Researcher: What surface does this 79-residue minibinder cover? The target is a bacterial protein containing a putative thiamin/hydroxymethyl pyrimidine-binding YkoF domain.

Target sequence: MITTIDISMYPFNKEFKAPILGFIENIQKHKNIKVVPSSTSTIVQGQFVDVMQSIQETISQCHDEFEMAAYVLKIIPGYEALE

Starting binder: SPPKKAKSVKVEAEPSPFGDDALLLKLTVEDEDGEEYEPNGAVPLPDSPEFEEHLEGIKAALNLSDENLEQIKKVLEAQ

Predicted structure:
Amino acid sequence: MITTIDISMYPFNKEFKAPILGFIENIQKHKNIKVVPSSTSTIVQGQFVDVMQSIQETISQCHDEFEMAAYVLKIIPGYEALE
Amino acid sequence: SPPKKAKSVKVEAEPSPFGDDALLLKLTVEDEDGEEYEPNGAVPLPDSPEFEEHLEGIKAALNLSDENLEQIKKVLEAQ
Repeated sequence: MITTIDISMYPFNKEFKAPILGFIENIQKHKNIKVVPSSTSTIVQGQFVDVMQSIQETISQCHDEFEMAAYVLKIIPGYEALE
Repeated sequence: SPPKKAKSVKVEAEPSPFGDDALLLKLTVEDEDGEEYEPNGAVPLPDSPEFEEHLEGIKAALNLSDENLEQIKKVLEAQ
């Protein structure tokens, strides 16, 4: 089913811009989902398995590249927020 | 595992570099084991319809108390 997820990121670092911009850049590489960044969060939309896999891969990549961070996800399966 | 329960918070806020419709929330959190960490991120303005929802998400993610959240709201609302 098409799923919408809203993602906010809170790096445990005073230098927070690089990790947040890095997350946005990394999640945007996933071409099988729609990604819309905003000032306070990023909305992703696509098939449930695709969005969950893309978020897992992106969080794992960011964890290896940057310091620890908290992520807040709001998951709405079956809802199409974009288009 | 989830973060340990927060014991105390120090709260600062300033204009966000990510947009005029956001504030940068800067926290120093001390957990119940005495460990400190500094979560930072953009939050909606207090008059935005998403404000309370974002703060409840932060409360859950960082294992904050209702009192910690009230401190955060007061600083953000004073901006």

Modeller: It covers part of the target's sheet, including Y10, P11, V72 and K74, the loop from F12 to E15, a helix bearing F16, K17, I20 and L21, and a second loop at S39 and T40. The structures and outcomes here are all computed, and none is measured. Each candidate is compared with the template, the best design so far.

Researcher: What does F18V/E53Q do to the binder?

Modeller: It ranks far lower, with no reliable docked arrangement. In the template, F18 reaches from a loop to target F16, K17, I20, L21 and S39, while E53, on the first helix, forms a salt bridge with target K74. Valine is smaller and glutamine uncharged, so either could contribute.

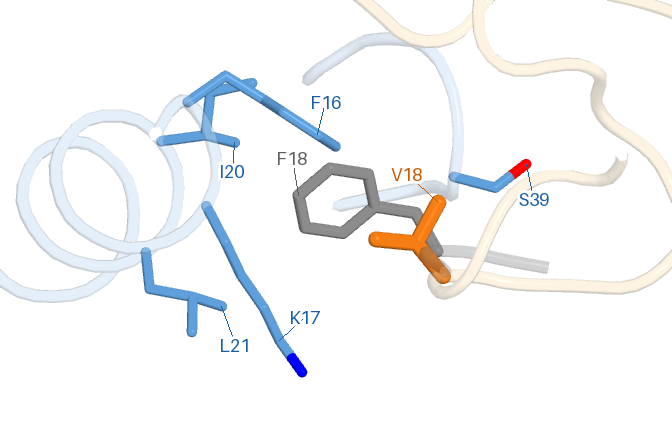
F18V beside target F16, K17, I20, L21 and S39, with the old side chain gray, the new one orange and target residues blue. Here and below, any dashes link polar atoms that lie close in one sampled model; the text counts only contacts that most of the models share.

Researcher: And F18K alone?

Modeller: That is expected to hurt badly, and no convincing complex emerges. Lysine probably suits this patch poorly, bringing a positive charge to largely hydrophobic residues and to target K17.

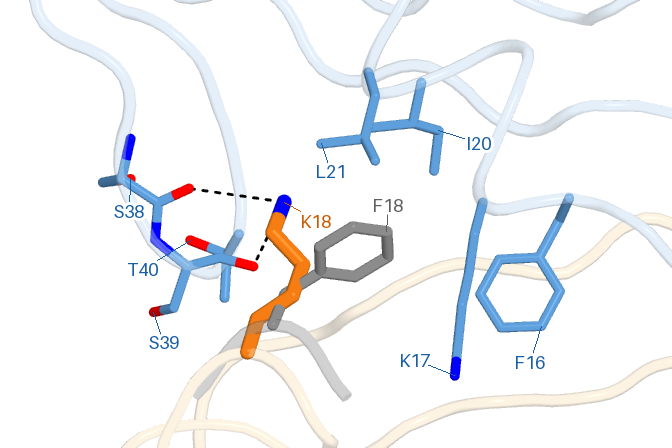
F18K with target F16, K17, I20, L21 and the S38 to T40 stretch.

Researcher: How about P17D/G41D, in that loop and the fourth strand?

Modeller: The modelled interface deteriorates sharply. Binder D17 trades proline's packing on target F16 and K17 for a salt bridge to K17, and D41 presses on target Y10, which glycine only grazes. Binder N40 loses its backbone hydrogen bond to target P11, and E38 shifts its own from target N13 to K14. Crowding at 41 may displace the strand, though the two mutations cannot be separated.

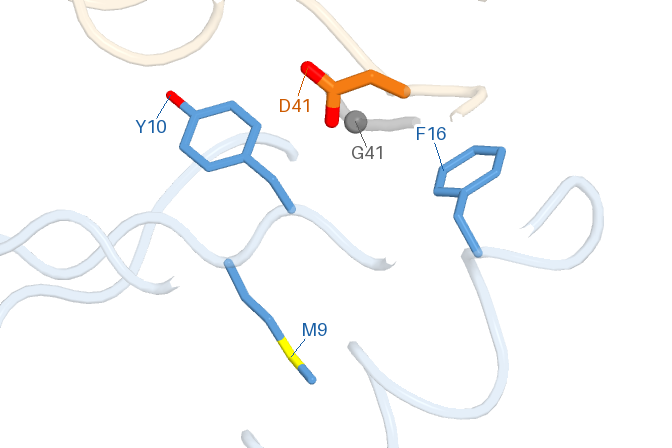
G41D next to target M9, Y10 and F16.

Researcher: What about P17W?

Modeller: It ranks lower. Tryptophan still lies against target F16 and K17, and binder H54 gains a hydrogen bond to target Y10, but binder F18 loses touch with F16. The bulky ring may unsettle a loop that proline holds in shape.

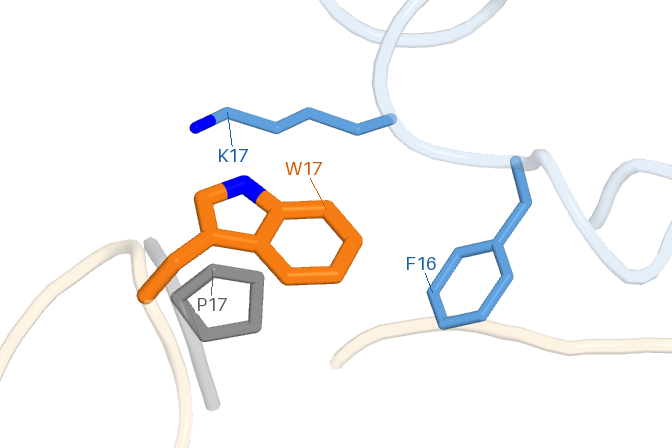
P17W alongside target F16 and K17.

Researcher: How does F18S fare?

Modeller: Far lower in the ranking, without a dependable binding position. Small, polar serine presumably leaves bare the hydrophobic patch that phenylalanine covers.

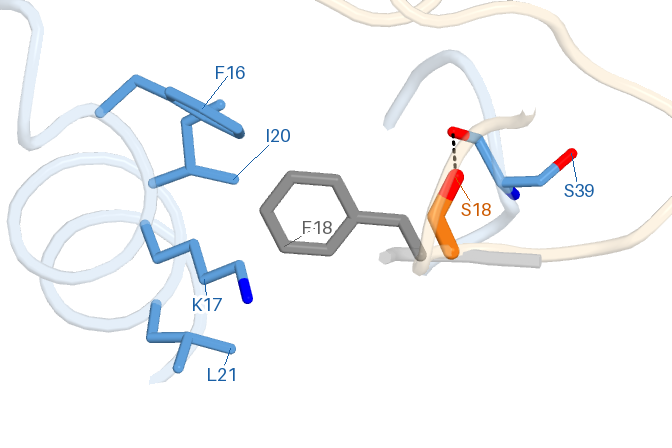
F18S facing target F16, K17, I20, L21 and S39.

Researcher: And A22S/A61P, in the second strand and first helix?

Modeller: The pair is expected to hurt considerably. Both alanines only brush the target. Binder S22 now hydrogen-bonds to target S39, as does D20 in place of D21, and P61 rests on target V72. These added contacts don't explain the drop. Proline may distort the helix, but it is not tested alone.

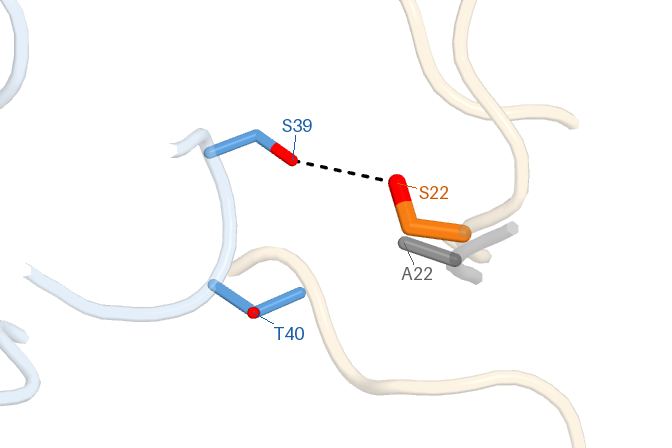
A22S near target S39 and T40.

Researcher: What happens with A42N, in the fourth strand?

Modeller: The modelled interface improves, and this becomes the template. Asparagine keeps alanine's packing on target T40 and adds hydrogen bonds to target Y10 and the backbone of S39. Binder F18 also gains a backbone hydrogen bond to S39. A small amide seems well matched to this polar loop.

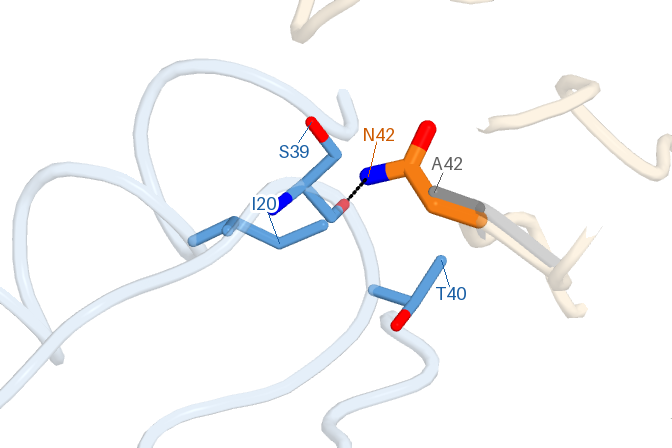
A42N among target I20, S39 and T40.

Researcher: What about F18Y/P39A?

Modeller: It ranks far lower, and the binder finds no trustworthy placement. Tyrosine adds a hydroxyl at the hydrophobic patch, while alanine removes a loop proline that sits against target F12. Either or both could be responsible.

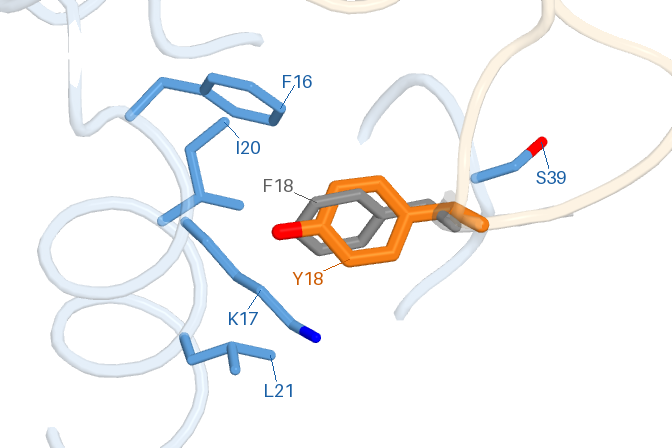
F18Y with target F16, K17, I20, L21 and S39.

Researcher: And G57A, in the first helix?

Modeller: The modelled interface deteriorates markedly. Like glycine, alanine scarcely meets target V72, yet binder E53 stops packing on target K74 and H54 on target T40. Perhaps even a methyl group disturbs how the helix sits.

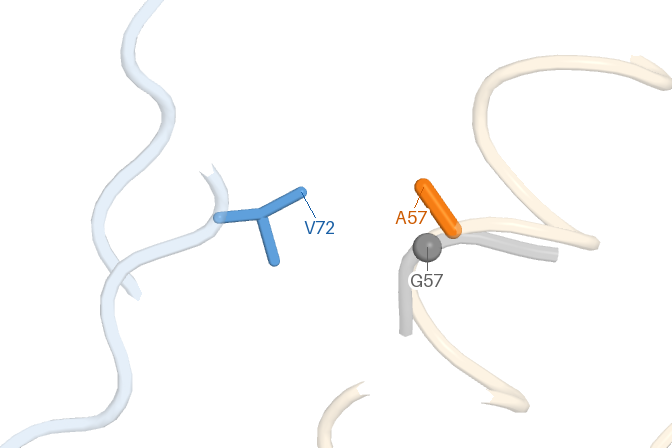
G57A opposite target V72.

Researcher: How does F18Y/E38T do?

Modeller: It ranks far lower. In its loop, binder T38 keeps glutamate's backbone bond to target N13 and its packing on K14. Y18, however, retains only target I20 and S39, and binder N42 loses its hydrogen bond to S39. The lost contacts center on 18, though threonine may contribute indirectly.

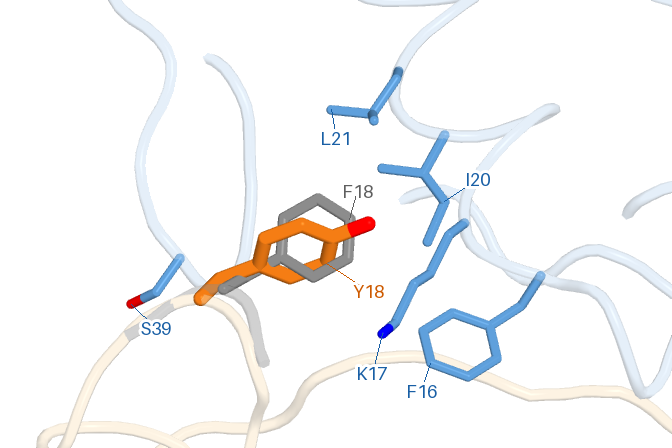
F18Y beside target F16, K17, I20, L21 and S39.

Researcher: What does H54K do, on the first helix?

Modeller: It is expected to help, and joins A42N in the template. Histidine packs against target T40, whereas lysine reaches the target's sheet, forming a salt bridge with D6 and both hydrogen-bonding to and resting on S8. Its length and positive charge appear to suit that acidic, polar spot.

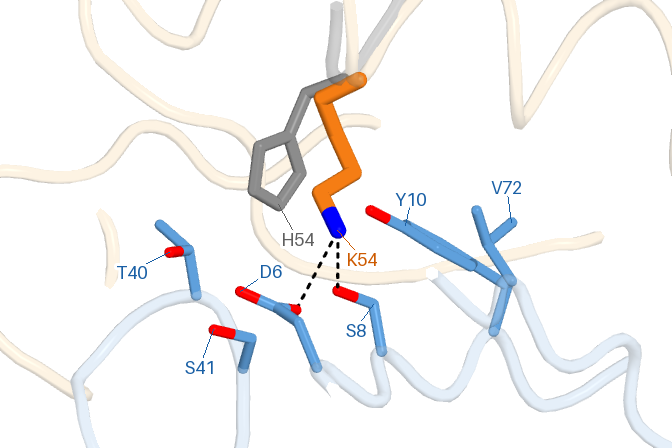
H54K with target D6, S8, Y10, T40, S41 and V72.

Researcher: And L24A/N40G, in the second and fourth strands?

Modeller: This candidate ranks higher, so both mutations carry forward. Binder A24 still touches target F16. G40 keeps the backbone bond to target P11 but gives up asparagine's contacts with N13 and F16. Binder E12 now forms a salt bridge with target K14, and binder K26 lies against K14 and pairs with target E15. Despite some losses, including binder N42's bond to target Y10, the smaller side chains may let the target loop settle closer. Neither mutation can take the credit alone.

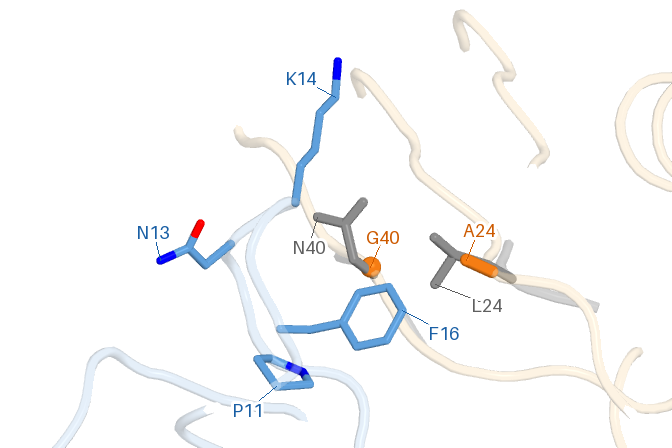
N40G and L24A near target P11, N13, K14 and F16.

Researcher: What about E53I?

Modeller: The modelled interface deteriorates. Isoleucine cannot replace glutamate's salt bridge to target K74 and makes no lasting contact, which suggests the charge matters.

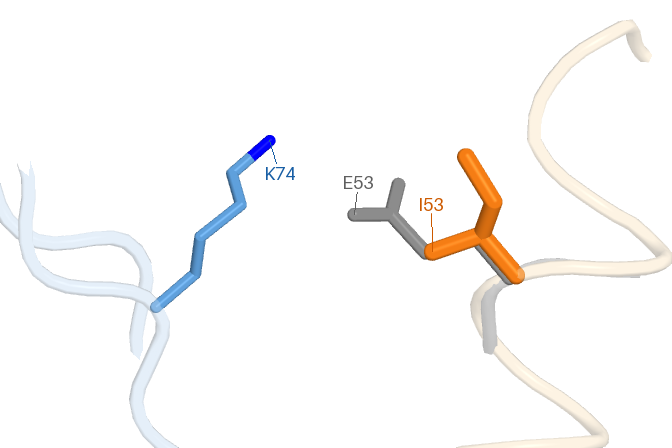
E53I across from target K74.

Researcher: And F18Y/E38D?

Modeller: Together they are expected to hurt. Binder Y18 hydrogen-bonds to the backbone of target K17 and L21 but leaves F16. D38 keeps the backbone bonds to target N13 and K14, yet the shorter acid loses the K14 salt bridge. Every tyrosine candidate carries a second mutation, so its own cost remains uncertain.

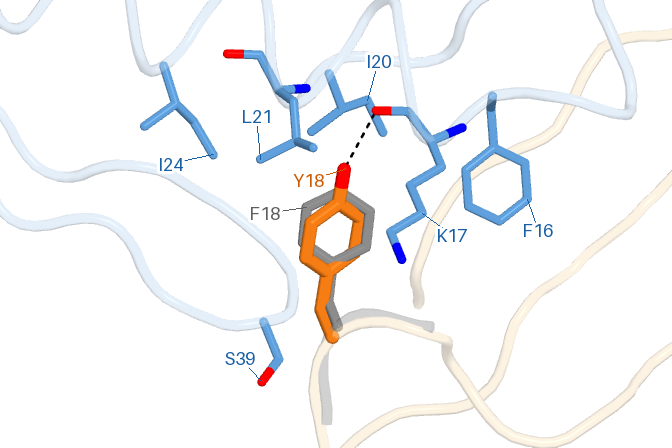
F18Y amid target F16, K17, I20, L21, I24 and S39.

Researcher: How does E38P fare?

Modeller: It ranks about level, and the template keeps glutamate. Proline loses the salt bridge to target K14, but preserves the backbone bonds to N13 and K14 and packs on both F12 and K14. The charge seems dispensable here, perhaps offset by that extra packing.

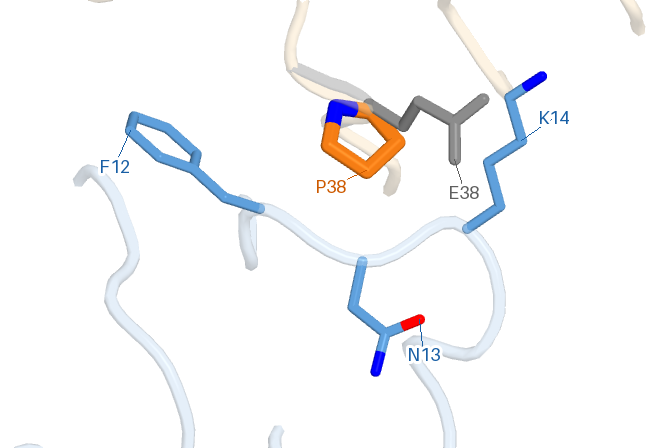
E38P by target F12, N13 and K14.

Researcher: What about F18L?

Modeller: It ranks lower. Leucine still meets target K17, I20 and L21, but loses F16 and S39, including the backbone hydrogen bond. It is hydrophobic, but apparently too small to span the patch as the ring does.

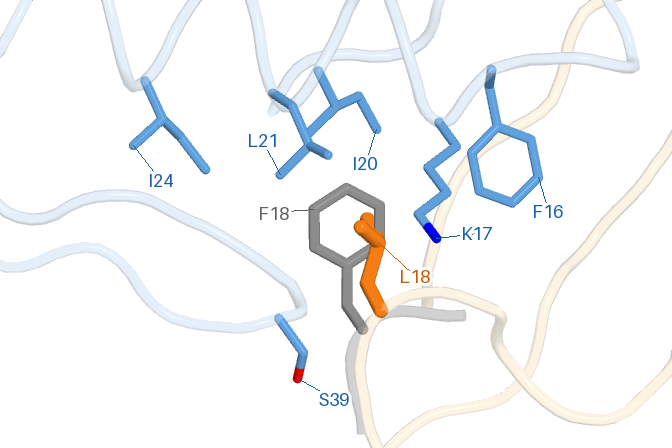
F18L with target F16, K17, I20, L21, I24 and S39.

Researcher: And G40M?

Modeller: That is expected to hurt. Methionine keeps the backbone bond to target P11 and adds packing on K14 and F16, but binder E12 and K26 lose their contacts with target K14 and E15. Those contacts are also absent with asparagine at 40, suggesting that they need the room glycine leaves.

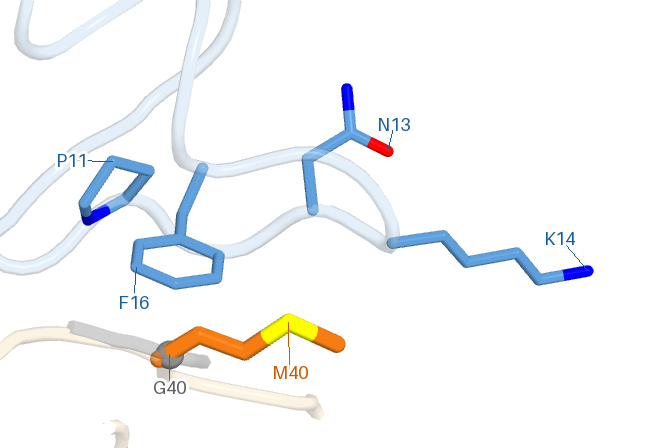
G40M against target P11, N13, K14 and F16.

Researcher: Which design comes out best overall?

Modeller: The one carrying L24A/N40G/A42N/H54K. It ranks far higher than the start, and its interface is predicted with confidence.

Final binder: SPPKKAKSVKVEAEPSPFGDDALALKLTVEDEDGEEYEPGGNVPLPDSPEFEEKLEGIKAALNLSDENLEQIKKVLEAQ

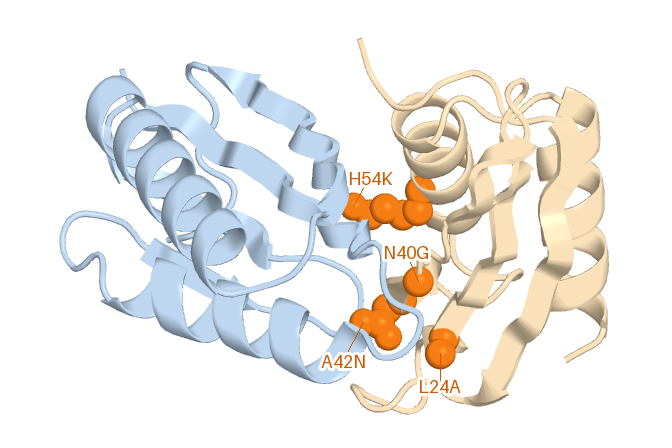
The whole final complex, with the target pale blue, the binder pale orange and side chains that differ from the start as orange spheres.

Researcher: So what does this target want from a binder?

Modeller: The predictions favor phenylalanine at binder position 18, spanning target F16, K17, I20, L21 and S39, with proline beside it at 17. They favor backbone hydrogen bonds from 38 and 40 to the target's P11 to K14 stretch, with proline tolerated at 38. Glycine at 40, alongside alanine at 24, appears to leave room for binder E12 and K26 to pair with target K14 and E15. Asparagine at 42 suits the target's S39 loop, while glutamate at 53 and lysine at 54 complement target K74 and D6. Binder Y37, P39 and L62 cover target F12, and I58 covers Y10, though none is tested alone.

The predictions disfavor smaller or charged residues at 18, bulk at 17 or 40, a hydrophobic replacement at 53, and even alanine at 57. Tyrosine at 18, aspartate at 41 and proline at 61 are also suspect, on the weaker evidence of paired mutations.